Engineer: The target is phosphatidylethanolamine-binding protein. Its site is a patch of strands and loops mixing hydrophobic and charged side chains, faced by the strands of an 88-residue minibinder.

The target sequence is: MEPIIVKSMSFDEGEPIPVDYTCDGMDISPEIVWDNVPEETKSFVLIMEDPDAPMGVFTHWVVYDIPSSLRLLPENFPKVPQIDGIKQGINDFGRIGYGGPCPPRGSTHRYVFNVYAISVVSLELPTGATKKIVEERMEGKILSKGKLTGIYGR

The starting binder is: MVIFNFLRIRISKKDVAKEVEKLLKEFEGNAKIYKGSDHTVYRFSTPEQVAFVHVDLSDDDPEYVNVTVFEFSKKGGVIYKIFKRYKR

Predicted structure:
């Protein structure tokens, strides 16, 4: 099984996430691009999470039904439930769309952007789904996965 | 207050090449290019806006490709819409 390659034009694997993509700046999403996608892919899911959060894994961004023709979510993706069939869920801040890194002062956390290649065109979920619901619906439909990890400390 | 534009079009490879060449000359020094295995992403930036052009090279069509354009305003002003004349 070959993983999806996930990258950003704004930071490299293991490197700091620029401040404008965090709660200390503009809190907008970074550009995320991916490659090495299985031919039979029908859609993508992107889930960003902080595995280092004190109360357990904290979900920052949930995006699903991303068209199989796309290899990109752009910088500053709108914080709306849906655009052109691309759906966003509720993050652990209780908001639709992206919420940037905001670790406790004096700590540095990892922020993992996971991209999943999905065997169906749509998960057939409404907008505003939680990570848990999206993950449950993906069961048996994941063709491949990749990740990009950035860090941020304050 | 952020103005956003989204455009998805199917356009000839020749017309994509012409538009991208024009934009690269216009935005010289303010463009970034990511060439993936089955797609190309262009990022164009001015003080007023950012535009992403995603060219999907993954299908086998000899003449046409899918292009997706994302644009947003940096200052809340009017966005200059690229690829507008190819909108259906």
């Amino acid at each position: 099984m070959e993983p999806i390659i996930v990258k950003s034009m704004s930071f490299d694997e293991g490197e700091p996430i620029p401040v404008d993509y965090t709660c200390d700046g503009m809190d907008i999403s970074p550009e995320i691009v991916w490659d090495n996608v299985p031919e039979e892919t029908k859609s993508f899911v992107l889930i960003m999470e902080d595995p280092d959060a004190p109360m357990g894994v904290f979900t920052h961004w949930v995006v699903y039904d991303i068209p199989s023709s796309l290899r990109l979510l752009p910088e500053n993706f709108p914080k709306v439930p849906q655009i052109d069939g691309i759906k966003q869920g509720i993050n652990d801040f209780g908001r639709i769309g992206y919420g940037g890194p905001c670790p406790p002062r004096g700590s540095t956390h990892r922020y993992v952007f996971n991209v999943y290649a999905i065997s169906v065109v749509s998960l057939e979920l409404p907008t505003g789904a939680t990570k848990k619901i999206v993950e449950e619906r993906m069961e048996g439909k994941i063709l491949s996965k990749g990740k990009l990890t950035g860090i941020y400390g304050r | 207050m952020v103005i956003f534009n989204f455009l998805r079009i199917r356009i000839s490879k020749k017309d994509v090449a012409k538009e991208v060449e024009k934009l690269l000359k216009e935005f010289e020094g303010n463009a970034k290019i990511y060439k993936g295995s089955d797609h190309t992403v262009y990022r164009f930036s001015t003080p007023e806006q950012v535009a992403f052009v995603h060219v999907d090279l993954s299908d086998d069509d000899p003449e046409y490709v899918n292009v997706t354009v994302f644009e947003f305003s940096k200052k809340g002003g009017v966005i200059y819409k690229i690829f507008k004349r190819y909108k259906r």

How should I read the comparisons?

Analyst: Every structure and binding outcome here is a prediction from a modeled complex, with nothing measured. Each mutant is built on the best design so far, the template, and compared with it. Substitutions are always in the binder.

Engineer: Take F52Y+F70N. Both phenylalanines rest against target L72 and P74, and binder F52 also reaches target E31 and E75. What happens?

Analyst: The pair is predicted to destabilize the complex greatly. Binder Y52 keeps the same neighbors, while N70 retains target P74 but loses L72. A small polar amide probably covers this hydrophobic patch poorly, though the two effects aren't separated.

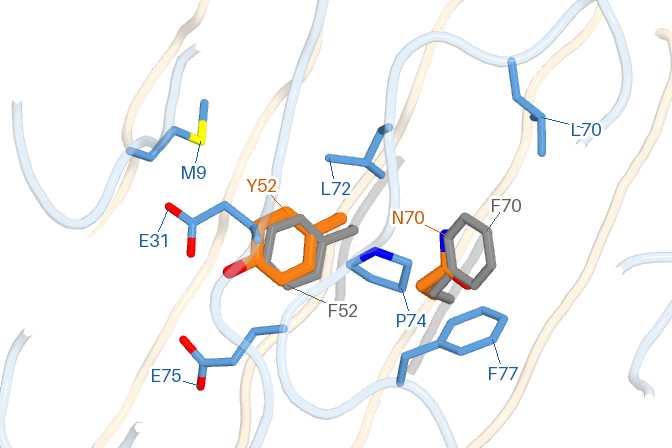
F52Y+F70N near target L72, P74 and E75, with old side chains gray, new ones orange and target residues blue. Throughout, dashed lines are the polar contacts of just the one model drawn; a bond that most other predictions lack is treated as absent in the text.

Engineer: What about D38W+H39D? Binder D38 forms a salt bridge with target R71 near the like-charged D35, and binder H39 touches both.

Analyst: Predicted binding is far weaker. The binder has no reliable placement, so new contacts can't be read. Removing the bridge and putting a new acid beside target D35 could both contribute.

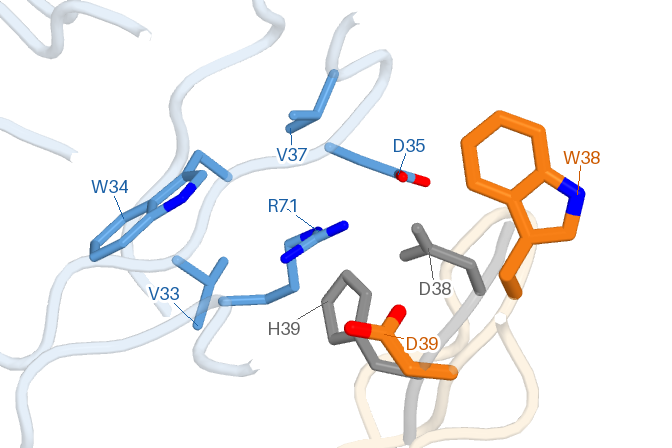
D38W+H39D with target W34, D35 and R71.

Engineer: And D38W+S58W? That replaces the same aspartate, plus a loop serine that only grazes target R71.

Analyst: It is predicted to be very harmful. Binder W38 lies against target D35 and hydrogen-bonds to it, while W58 finds no lasting partner. The bridge to target R71 disappears, as does binder R8's bridge to target D84, and the new contacts apparently can't compensate.

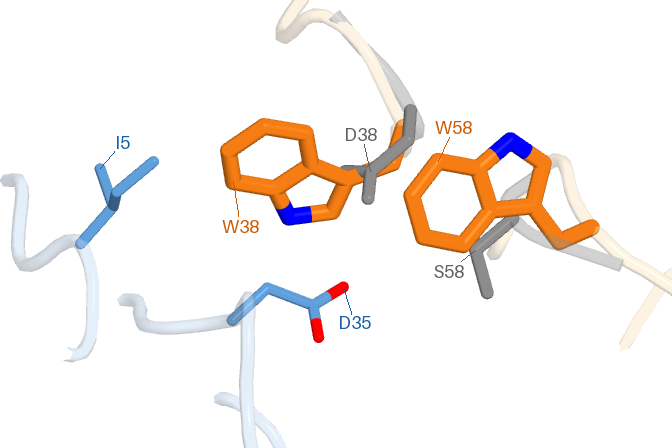
D38W+S58W near target I5 and D35, with the old binder superimposed on the new pose.

Engineer: In F6Y+H54Y, binder F6 starts against target I83 and D84. Binder H54 lies along target L70, R71 and L72, hydrogen-bonding to the R71 backbone.

Analyst: Predicted binding is about the same, so the template stays. Binder Y6 adds a hydrogen bond to target D84, and Y54 keeps the backbone bond while reaching target S69. Both tyrosines seem to fit without offering a net gain.

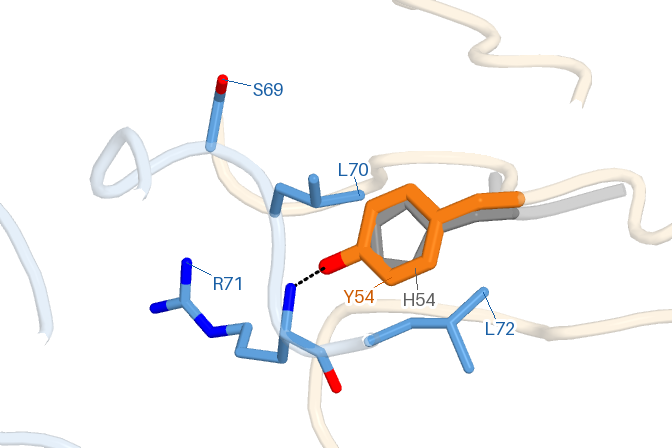
H54Y beside target S69, L70, R71 and L72.

Engineer: How does H39D+F72K fare? The histidine touches target D35 and R71, and the phenylalanine target E75 and N76.

Analyst: This mutant is predicted to destabilize the complex severely. Binder D39 still meets target R71 but brings negative charge close to D35, and binder K72 keeps only target N76. Repulsion between the acids is a plausible cause, though the lysine may share the blame.

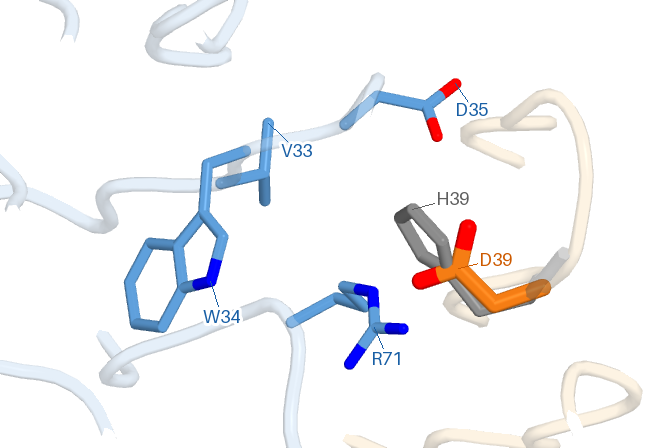
H39D among target V33, W34, D35 and R71.

Engineer: F52W+D56E enlarges the ring lying over target E31, L72, P74 and E75, and lengthens the acid touching target S69. What follows?

Analyst: The pair is predicted to be harmless, with no gain to carry forward. Binder W52 keeps those contacts and hydrogen-bonds to target E31, while E56 stays by target S69. Position 52 appears to have room for a larger aromatic.

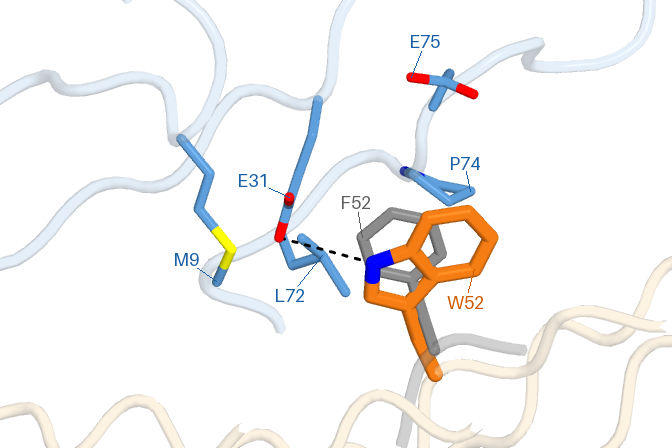
F52W against target E31, L72, P74 and E75.

Engineer: Consider F6Y+H39E, where the old ring at 6 meets target I83 and D84, and the histidine meets target D35 and R71.

Analyst: Much weaker binding is predicted, with no trustworthy arrangement of the complex. Since F6Y is tolerated alongside H54Y, suspicion falls on the glutamate. Every mutant with an acid at 39 does badly, consistent with repulsion from target D35.

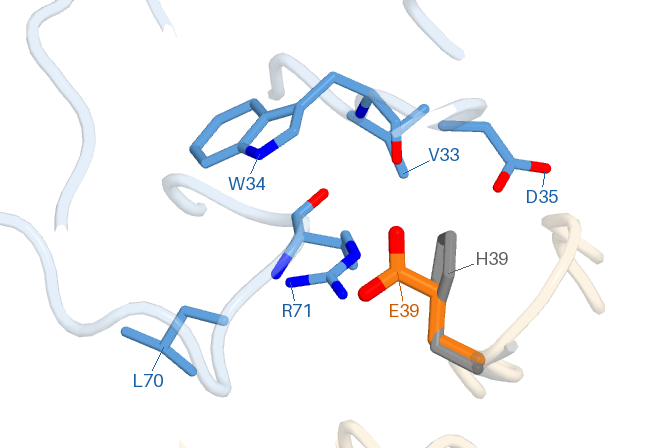
H39E near target D35 and R71, with the mutant superimposed on the template's pose.

Engineer: F6M+H39F changes those same residues, one by target I83 and D84, the other by target D35 and R71. How does it compare?

Analyst: It is predicted to stabilize the complex and becomes the template. Binder M6 keeps both neighbors, and F39 adds target W34. Elsewhere, binder F4 gains target P74 and binder Y34 gains target K7. Broader packing without added negative charge may explain it, but neither substitution is isolated.

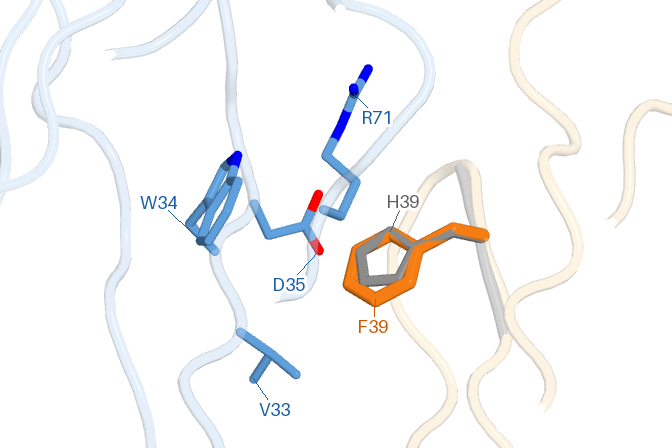
H39F beside target V33, W34, D35 and R71.

Engineer: What about D38S+R43L? Binder D38 pairs with target R71, and binder R43 with target E75.

Analyst: That is predicted to be harmful. Binder S38 makes no stable contact, and L43 leans on target M9. Two salt bridges are traded for one hydrophobic contact, which probably outweighs any relief of repulsion at target D35.

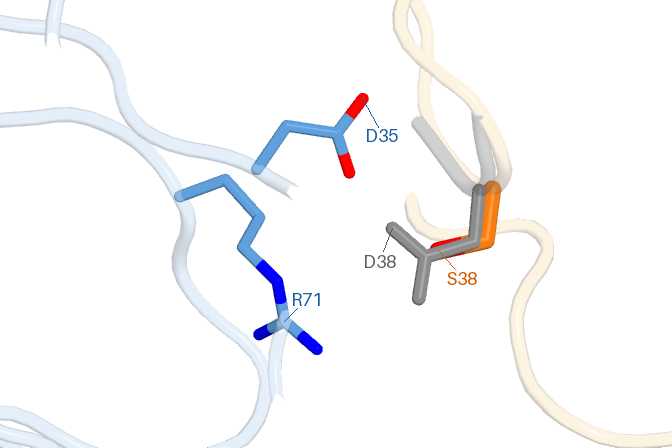
D38S with target D35 and R71.

Engineer: In R8K+S45K, the arginine touches target P67, hydrogen-bonds to S69 and bridges to D84. The serine has no regular partner.

Analyst: Predicted binding is stronger, and both substitutions enter the template. Binder K8 keeps the bridge to target D84, while K45 takes over target E75 from binder R43. Binder K32 also gains a hydrogen bond to the backbone of target M9. The rearranged positive charges may suit these acids better, though the credit belongs to the pair.

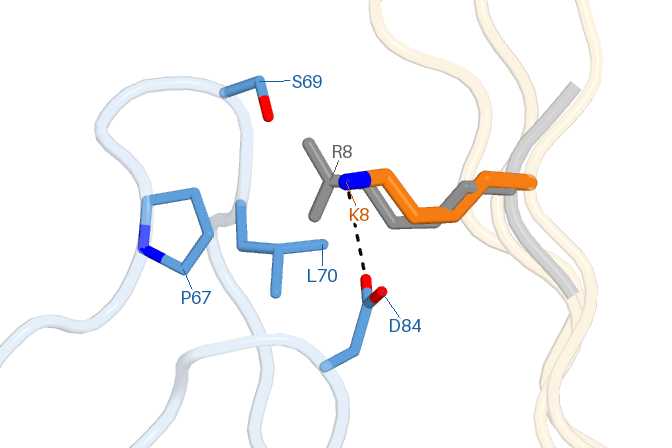
R8K near target P67, S69 and D84.

Engineer: F4Y+F52Y adds two hydroxyls. Binder F4 sits against target P78 and I83, and F52 against target E31, L72, P74 and E75. Does it matter?

Analyst: Predicted binding hardly changes, and the template stands. Both rings keep their neighbors, and binder Y52 hydrogen-bonds to target E31, though binder K8 loses its bridge. Tolerance of Y52 here suggests that F70N is the main problem in F52Y+F70N.

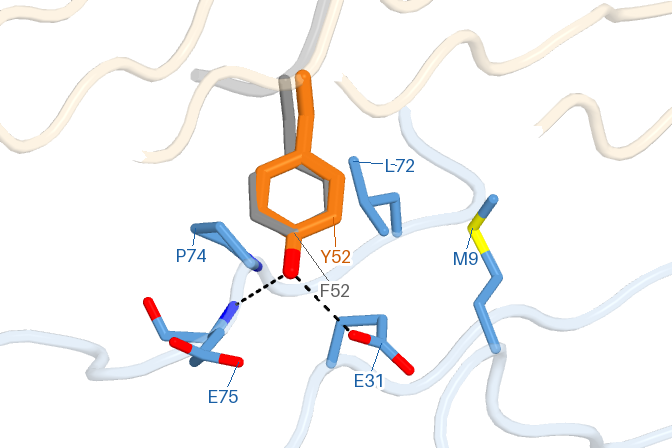
F52Y among target M9, E31, L72, P74 and E75.

Engineer: And V41T+F70R? The valine contacts target M9 and L72, and the phenylalanine covers target L70, L72 and P74.

Analyst: A large destabilization of the complex is predicted, and no dependable binding position emerges. Both substitutions bring polar groups to a hydrophobic patch. Burying them, especially the charged arginine, would probably cost favorable interactions with water for little return.

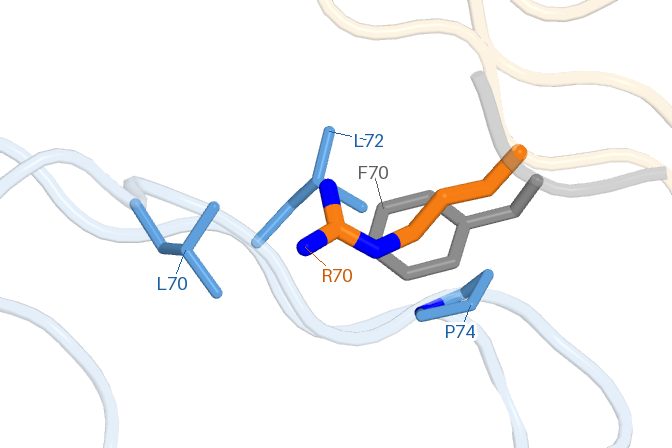
F70R with target L70, L72 and P74.

Engineer: F39S+F72S replaces two rings with serines. Binder F39 now touches target V33, W34, D35 and R71, and F72 touches target P74, E75, N76 and P78.

Analyst: The pair is predicted to be helpful, making this the template. Binder S39 touches only target R71, and S72 just brushes target E75 and N76, while binder F4 regains target P74. The contacts mostly shrink, so they don't explain the improvement.

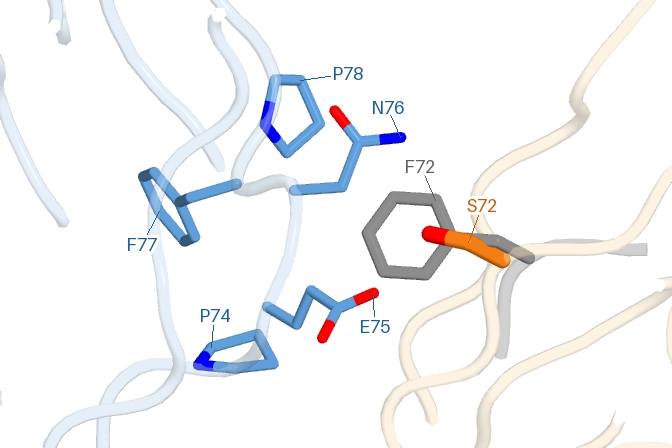
F72S beside target P74, E75, N76 and P78.

Engineer: How about K32M+H54Y? Binder K32 touches target M9 and bonds to its backbone. Binder H54 does likewise at target R71, between L70 and L72.

Analyst: Binding is predicted to weaken. Binder M32 still touches target M9 but loses the hydrogen bond. Binder Y54 bonds to the backbone at target S69 and R71, while binder S39 loses that arginine. With H54Y tolerated earlier, losing the lysine is the likelier cause, although the template differs.

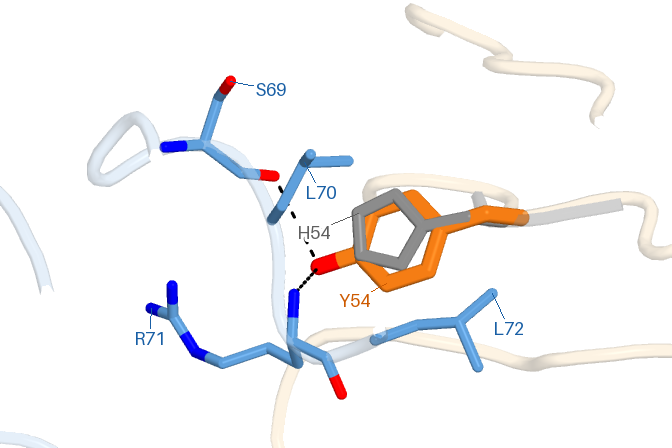
H54Y along target S69, L70, R71 and L72.

Engineer: In M6H+S72Y, the methionine rests on target D84, and the serine scarcely reaches target E75 and N76. What is expected?

Analyst: This mutant is predicted to destabilize the complex. Binder H6 stays on target D84, and Y72 meets target N76 and P78, bonding to the N76 backbone. However, binder F4 loses target P74 and binder F70 loses target L70. A bulky ring at 72 may disturb neighboring packing, but the histidine could also matter.

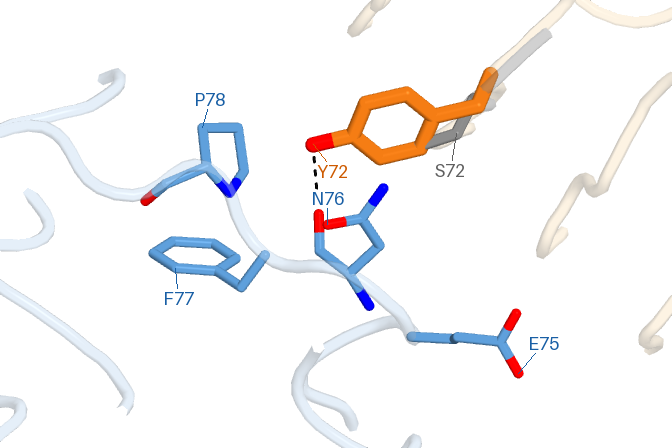
S72Y near target E75, N76, F77 and P78.

Engineer: What does F4V+D38Q do? Binder F4 spans target P74, P78 and I83, and D38 bridges to target R71 beside D35.

Analyst: It is predicted to be harmful. Binder V4 reaches only target P78. Binder Q38 forms hydrogen bonds with target D35, N36, V37 and R71, but being neutral, it cannot keep the salt bridge. Those bonds apparently fail to repay the combined loss of ring and charge.

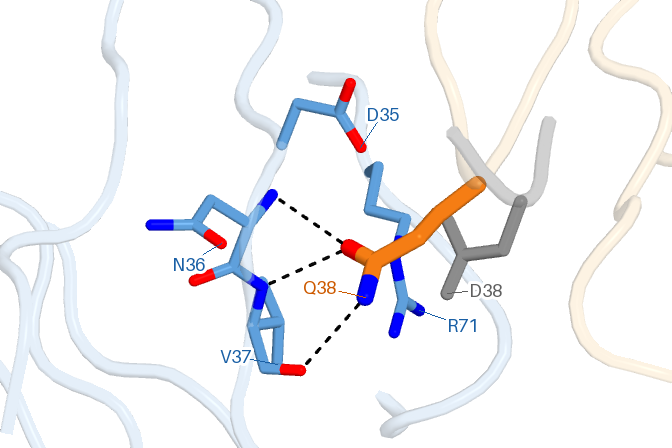
D38Q among target D35, N36, V37 and R71.

Engineer: Which design is best overall?

Analyst: The template left by F39S+F72S, whose predicted binding is far stronger than that of the starting binder. Altogether it carries F6M+R8K+H39S+S45K+F72S.

Its sequence is: MVIFNMLKIRISKKDVAKEVEKLLKEFEGNAKIYKGSDSTVYRFKTPEQVAFVHVDLSDDDPEYVNVTVFESSKKGGVIYKIFKRYKR

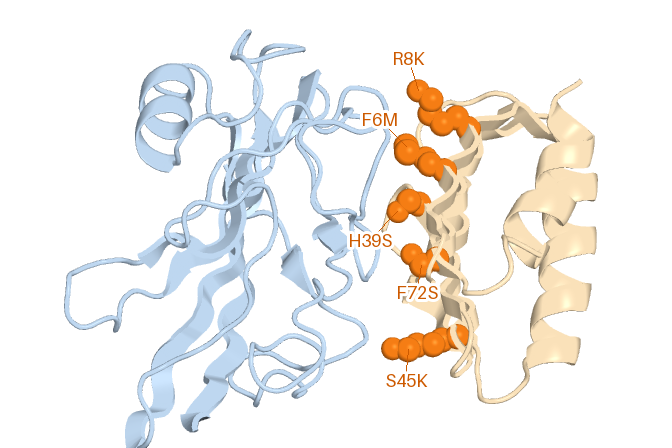
The whole final complex, with the target pale blue, the binder pale orange and side chains that differ from the start as orange spheres.

Engineer: So what does this target want from a binder?

Analyst: The predictions favor a hydrophobic center, with binder V41, F52 and F70 around target L72, and binder F4 over target P74, P78 and I83. Tyrosine is tolerated at 4 and 52, and tryptophan at 52. Around that center they favor complementary charges: binder D38 for target R71, and binder K8, R43 and K45 for target D84, E31 and E75 respectively. Binder K32 and H54 supply hydrogen bonds to the target backbone, and small, neutral serines suffice at 39 and 72.

Because substitutions come in pairs, advice on single positions is inference. Still, the predictions argue against acids at 39, polar replacements at 41 and 70, shrinking the ring at 4 and giving up the aspartate at 38. Extra hydrogen bonds or bulk alone do not ensure stronger predicted binding.